# Reshaping a nanobody against a helix-turn-helix protein

The target was a helix-turn-helix domain-containing protein from Alphaproteobacteria.

Target sequence: MEIRQRIGWNLRRLRAGREITQEDFATDSGFDRGYISGVERGVRNPSILVLERIATALGVDVVELLDARKANEFAEQRRGGM

Starting nanobody, numbered sequentially: QVQLVESGGGSVQAGGSLRLSCAASGKPSTLVAMGWFRQAPGKEREGVAALLVVLGTTYYADSVKGRFTVSLDNAKNTVYLQMNSLKPEDTALYYCAAAKILRLPPLDPSQMKYWGQGTQVTVSA

Structure prediction before any mutation:
């Protein structure tokens, strides 16, 4: 899994665990919804500082956005449901 | 979806101690931060102590540093506030609160999604 796709799947995973919609996450964290959508689809290249802002909003360390195993497992559970 | 229930308030003489408890029910796994806020008569609600649920990082108002300790029992989904060396100016209605998303410093009440009913703490001279 390419690194931007890994980040996208981890953001989706962390949002799902908190039962927060993509729109509510963007609104409540102060991000543009289109930008968050692009991050989740793996078409944005967020900076380290943007990743830190996202992680802070979710109350986790930035390494949670880079976790390869958790991204792959979540993607497997969602295969074809994008 | 999350309910917060405080307990442990009461009256105590200055220099005394109290421990507040806040039990979270419903979907507490959706929370990113929990903490304690207080409101004295005629004043605005202010942050007292908070923690990040996953990371365990704690935050304190300057007025309570060294006297108050916030902690979390994950198994019971319960956050505690240990209040030592209490002063009359600590007299207030104490609220438990929780956030699903953090955009502001953890002691800022404006981002808290869920609130308890409050428990009174009265400290007499």

Every structure and binding verdict here came from computation, not measurement.

## Round 1

Changing the nanobody's alanine 99 to glycine seemed to diminish predicted affinity sharply. Ala99, in CDR3, had no steady contact with the target, yet the variant could not be docked reliably. Glycine's flexibility may have unsettled the loop.

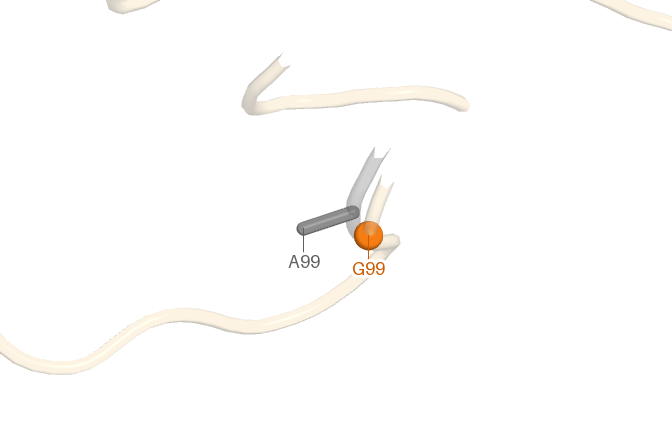
Alanine 99 to glycine, with no target residue near enough to draw; close-ups show old side chains gray, new ones orange and target residues blue. The close-ups each come from a single predicted structure, whose polar contacts are dashed; only those that persist from model to model count as bonds in the text.

## Round 2

The valine 32 to arginine variant was predicted to bind much worse. In CDR1, Val32 had packed against the target's Arg18 and Leu58, and no convincing complex emerged without it. A long, positive side chain probably suited neither neighbor.

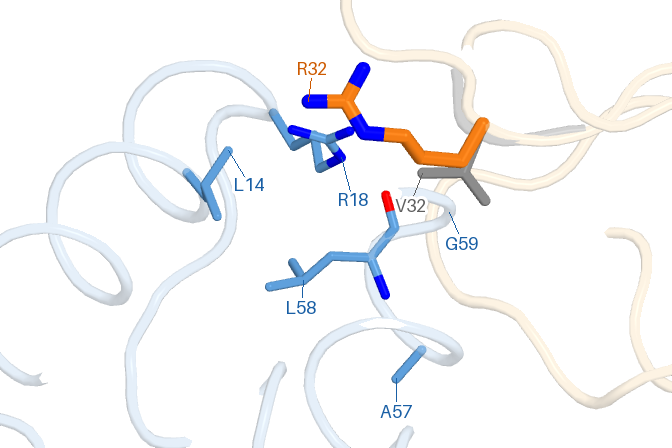
Valine 32 to arginine, overlaid on the parent's pose near target Arg18 and Leu58.

## Round 3

Modelling leucine 55 to phenylalanine suggested far poorer binding. Leu55, in CDR2, had rested on the target's Val60, whereas the variant found no dependable position. The ring was still hydrophobic, but perhaps too bulky.

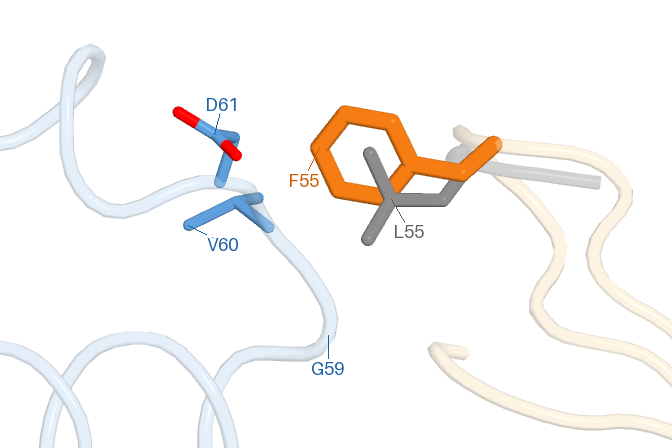
Leucine 55 to phenylalanine, overlaid on the parent's pose near target Gly59, Val60 and Asp61.

## Round 4

As I read it, isoleucine 101 to valine was a predicted gain for binding. This CDR3 residue gave up the target's Ile20 but kept Phe25, Asp28, Ser29 and Ala57, while the nanobody's Leu55 picked up target Gly59. A smaller hydrophobic side chain may have let the nanobody settle more comfortably. This variant became the parent.

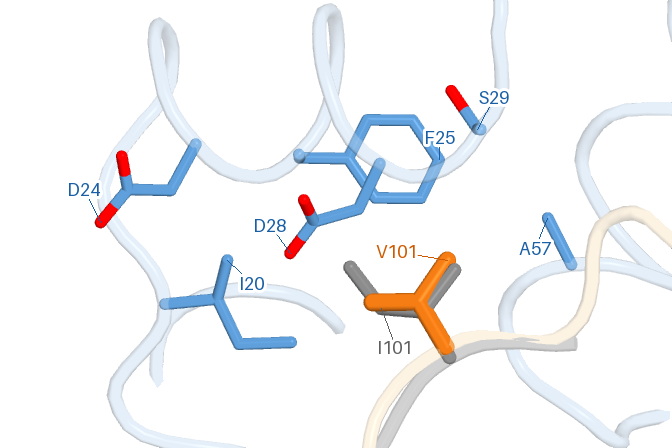
Isoleucine 101 to valine, among target Ile20, Phe25, Asp28, Ser29 and Ala57.

## Round 5

Valine 54 to glutamate seemed to leave predicted affinity intact. Val54, in CDR2, had only grazed the target's Arg18, Gly59 and Val60. Glutamate packed on Val60 but brought its negative charge near target Glu64, so the effects may have cancelled. The parent kept valine.

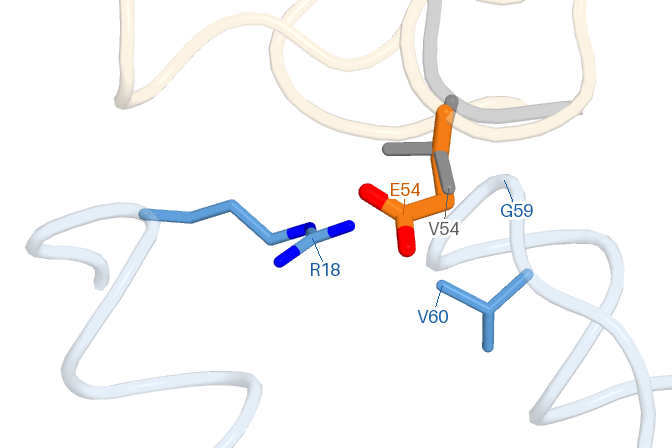
Valine 54 to glutamate, beside target Arg18, Gly59 and Val60.

## Round 6

The arginine 103 to histidine variant bound much worse in the model. Arg103, in CDR3, had leaned on the target's Ser29. Histidine kept that contact and also packed on target Asp28, hydrogen bonding to its backbone. Those additions did not explain the loss, though giving up a positive charge near an aspartate may have mattered.

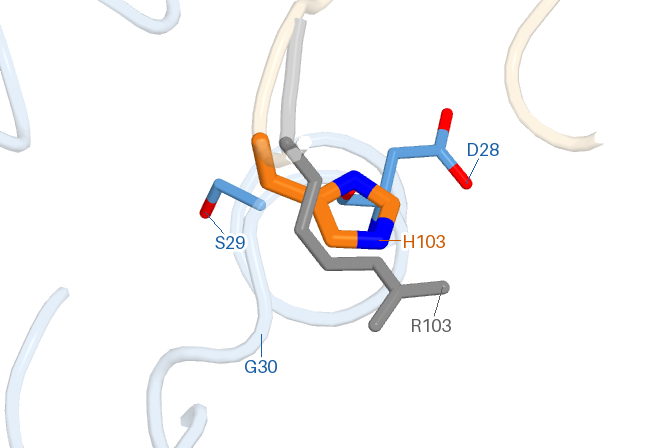
Arginine 103 to histidine, beside target Asp28, Ser29 and Gly30.

## Round 7

Predictions for lysine 100 to tyrosine suggested far poorer binding. Lys100, in CDR3, had hydrogen bonded to the backbone of target Arg18. Tyrosine instead packed on the target's Ile20 and hydrogen bonded to its Asp28. Meanwhile, the nanobody's Leu55 lost target Gly59 and its Val101 lost target Phe25, so accommodating the ring may have disturbed packing elsewhere.

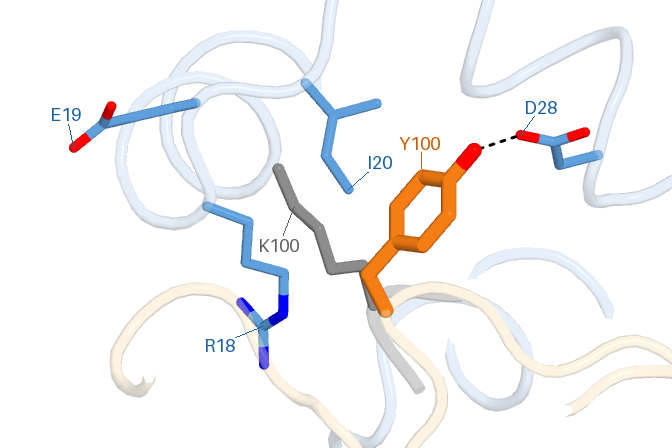
Lysine 100 to tyrosine, near target Arg18, Ile20 and Asp28.

## Round 8

To my eye, leucine 55 to isoleucine was a loss for predicted binding. Isoleucine retained leucine's contacts with the target's Gly59 and Val60 and added Asp61. Since the two are isomers, the setback probably reflected shape, with isoleucine branching closer to the backbone.

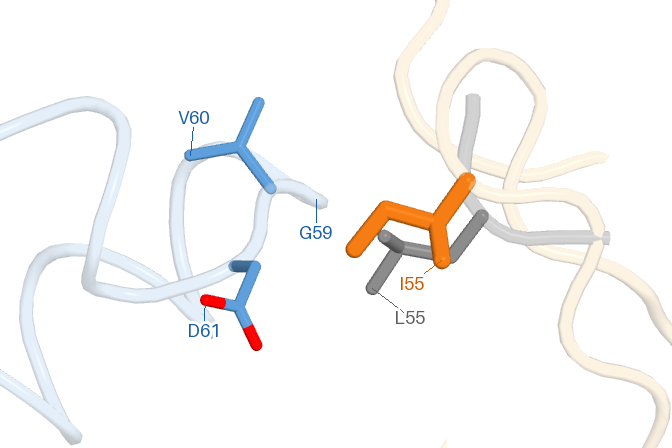
Leucine 55 to isoleucine, against target Gly59, Val60 and Asp61.

## Round 9

Lysine 100 to leucine seemed to cut modelled affinity severely. Leucine's side chain could not replace lysine's hydrogen bond to the target's Arg18 backbone, and no trustworthy complex formed. Like tyrosine, it also removed a flexible, positive side chain from the vicinity of target Glu19 and Asp28.

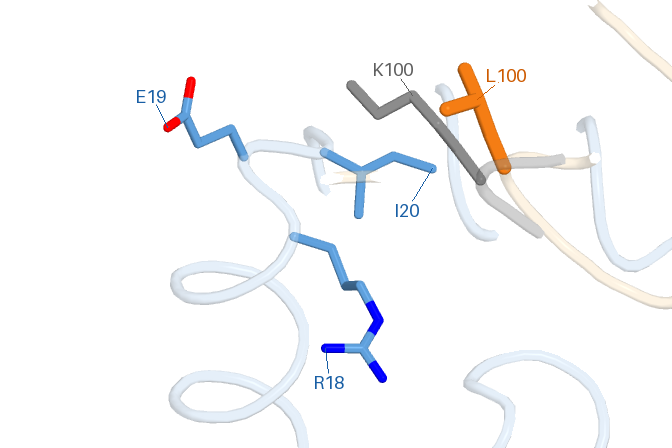
Lysine 100 to leucine, near target Arg18, Glu19 and Ile20.

## Round 10

The serine 29 to histidine variant was predicted to bind better. The nanobody's Ser29, in CDR1, had only brushed target Gly17, whereas the longer histidine reached target Glu19 with a hydrogen bond, a plausible source of the gain. Lys100 lost its bond to the target's Arg18 backbone, which suggested that this bond alone had not been what made lysine valuable. The variant became the parent, carrying both Val101 and His29.

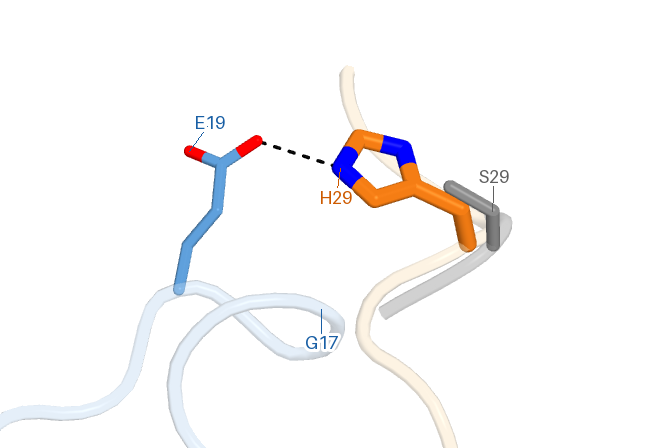
Serine 29 to histidine, beside target Gly17 and Glu19.

## Round 11

Modelling leucine 55 to threonine pointed to much weaker binding. In this parent, Leu55 lay against the target's Val60 and Asp61. Threonine held only Val60, which the nanobody's Val54 now also touched. The shorter, more polar side chain probably covered this patch poorly.

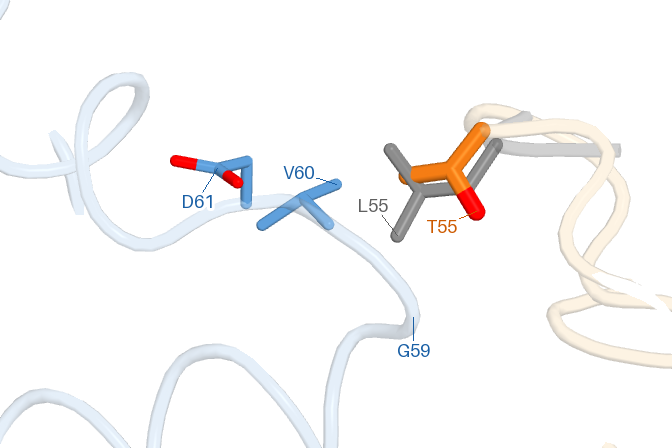
Leucine 55 to threonine, near target Gly59, Val60 and Asp61.

## Round 12

The way I saw it, threonine 30 to glutamine was a predicted loss for binding. Thr30, in CDR1, had packed on the target's Arg18 and Glu19, and glutamine hydrogen bonded to their backbone instead. The nanobody's His29 gained packing on Arg18, but its Lys27 stopped packing on Glu19. The new bonds apparently did not repay the lost fit.

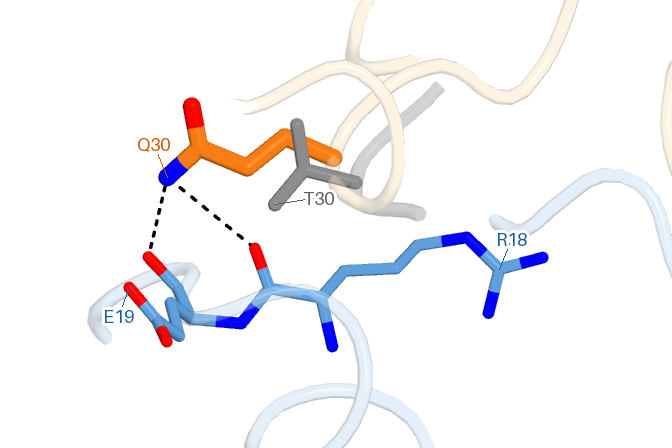
Threonine 30 to glutamine, beside target Arg18 and Glu19.

## Round 13

Leucine 102 to proline seemed to lower computed affinity drastically. Leu102, in CDR3, had shared a backbone-to-backbone hydrogen bond with target Ala57. Proline lacks an amide hydrogen and constrains the chain, and either feature could explain why no credible binding arrangement appeared.

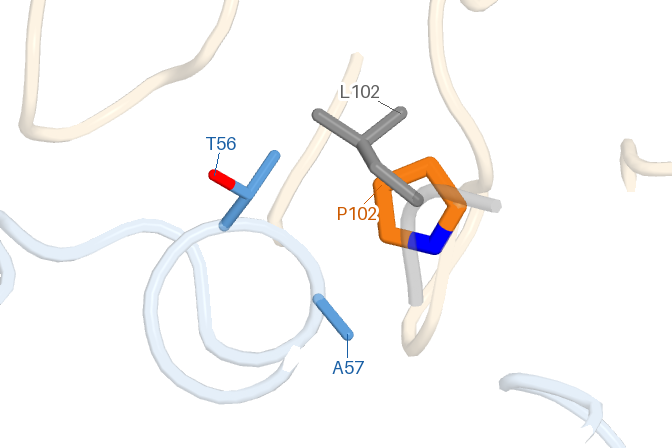
Leucine 102 to proline, beside target Thr56 and Ala57.

## Round 14

The valine 32 to glutamine variant was expected to bind far worse. Where valine had sat against the target's Arg18 and Leu58, glutamine left the complex unresolved, as arginine had. Since glutamine is neutral, length or polarity looked a likelier shared problem than charge.

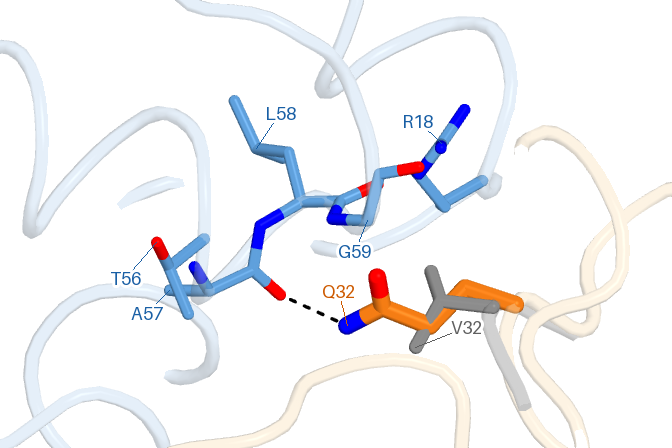
Valine 32 to glutamine, near target Arg18, Ala57 and Leu58.

## Round 15

Calculations on threonine 30 to serine suggested much poorer binding. Serine still packed on the target's Arg18 but no longer on Glu19. With the hydroxyl preserved, threonine's methyl group appeared to be important to the fit.

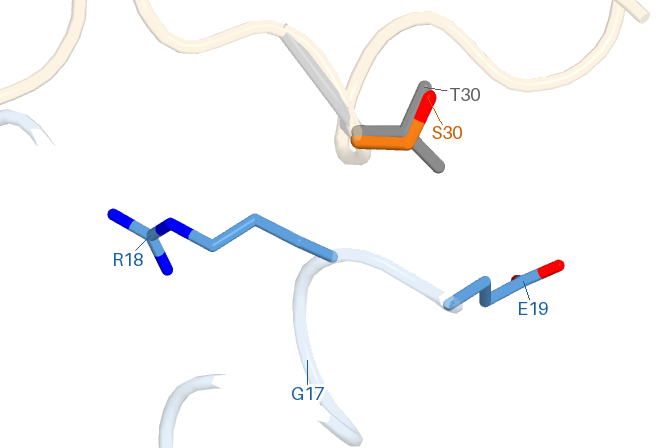
Threonine 30 to serine, near target Gly17, Arg18 and Glu19.

## Round 16

In my reading, valine 101 to threonine was a large predicted loss. Threonine kept the target's Phe25 and Asp28 but let go of its Ser29 and Ala57. It resembles valine with a hydroxyl replacing one methyl, so this site seemed to need nonpolar character as well as compactness.

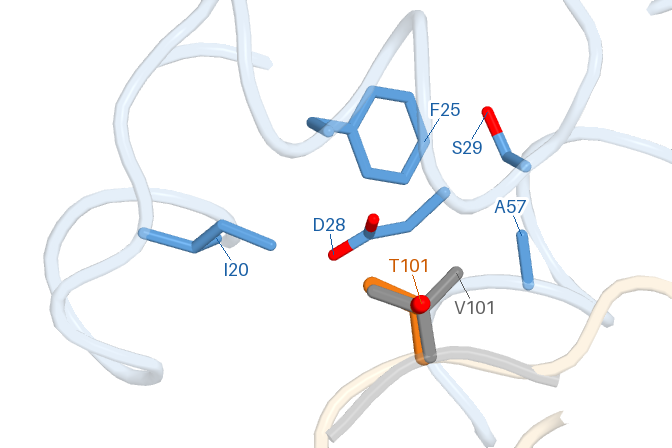
Valine 101 to threonine, among target Phe25, Asp28, Ser29 and Ala57.

## Round 17

Leucine 55 to glutamine seemed to weaken predicted affinity greatly. Leucine's packing on the target's Val60 and Asp61 dwindled to glancing contact with those two and Gly59. Taken with the earlier substitutions here, this suggested that both leucine's shape and its hydrophobicity counted.

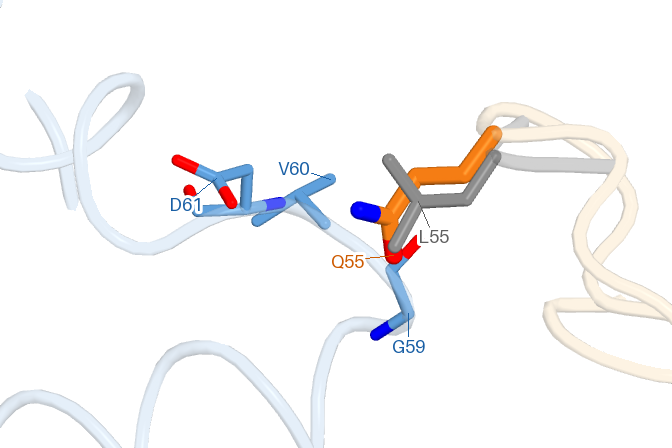
Leucine 55 to glutamine, near target Gly59, Val60 and Asp61.

## Round 18

The threonine 30 to glutamate variant was modelled as binding much worse. Glutamate packed on the target's Arg18 and Glu19, as threonine had, but placed a negative charge close to Glu19. Repulsion may explain why it fared worse than the similarly sized glutamine.

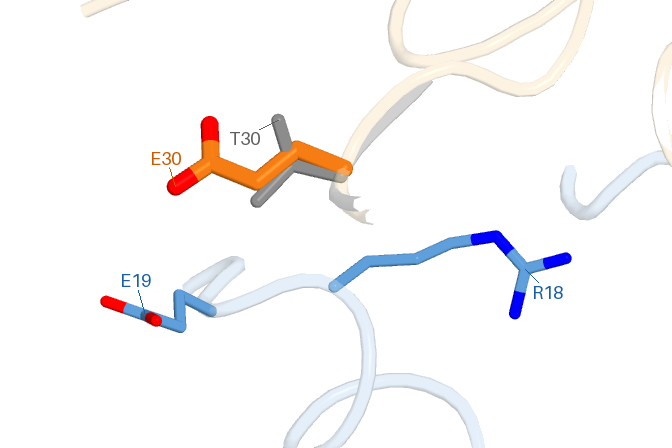
Threonine 30 to glutamate, beside target Arg18 and Glu19.

## Round 19

Modelling leucine 102 to threonine suggested far weaker binding. The backbone bond to target Ala57 survived, the nanobody's Lys100 and Val101 gained packing on target Ile20, and its Leu104 met target Thr56. However, His29 lost its hydrogen bond to target Glu19. Like proline, threonine may have altered how CDR3 sat, here with consequences as far away as CDR1.

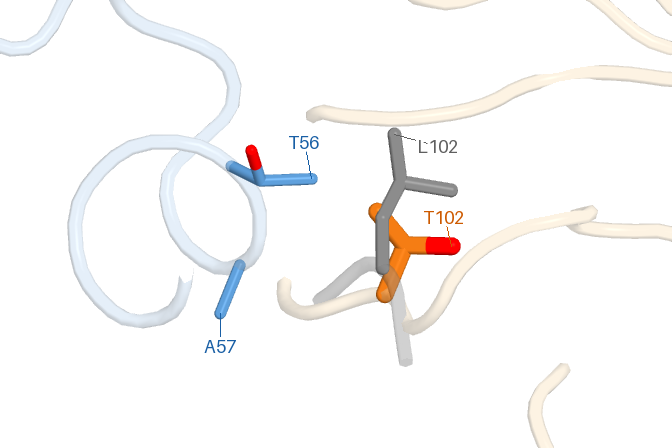
Leucine 102 to threonine, beside target Thr56 and Ala57.

## The resulting design

The best design was the round 10 variant, combining isoleucine 101 to valine with serine 29 to histidine. It was predicted to bind far better than the starting nanobody, though confidence in its interface was only moderate.

Final sequence: QVQLVESGGGSVQAGGSLRLSCAASGKPHTLVAMGWFRQAPGKEREGVAALLVVLGTTYYADSVKGRFTVSLDNAKNTVYLQMNSLKPEDTALYYCAAAKVLRLPPLDPSQMKYWGQGTQVTVSA

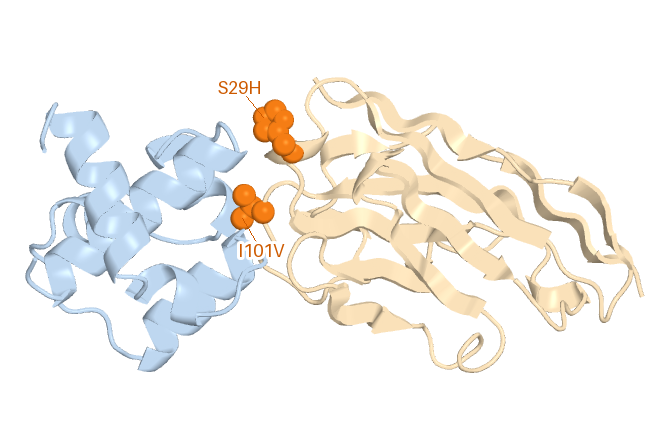
The final complex, with the target pale blue, the nanobody pale orange and the substituted side chains as orange spheres.

## What this target wants

Around the target's Arg18 and Glu19, the predictions favored a closely fitted CDR1. Lys27 formed a salt bridge with Glu19, though it was never varied, and His29 added a hydrogen bond. Position 30 preferred threonine's compact, branched shape, and position 32 a small hydrophobic valine against target Arg18 and Leu58.

In CDR2, they favored leucine at 55, against target Val60 and Asp61, while position 54 tolerated glutamate. In CDR3, they favored a compact, nonpolar valine at 101, packed on target Phe25, Asp28, Ser29 and Ala57. Leu102 bonded backbone to backbone with target Ala57, and Arg103 rested on target Ser29. Ala99 and Lys100 were worth keeping even without steady contacts in the final model.

The predictions argued against polar replacements at nanobody positions 32, 55 and 101, a ring or altered branching at 55, and a negative charge beside target Glu19. They also disfavored glycine at 99, proline or threonine at 102, and giving up the long, positive side chains at 100 and 103, even in exchange for new contacts.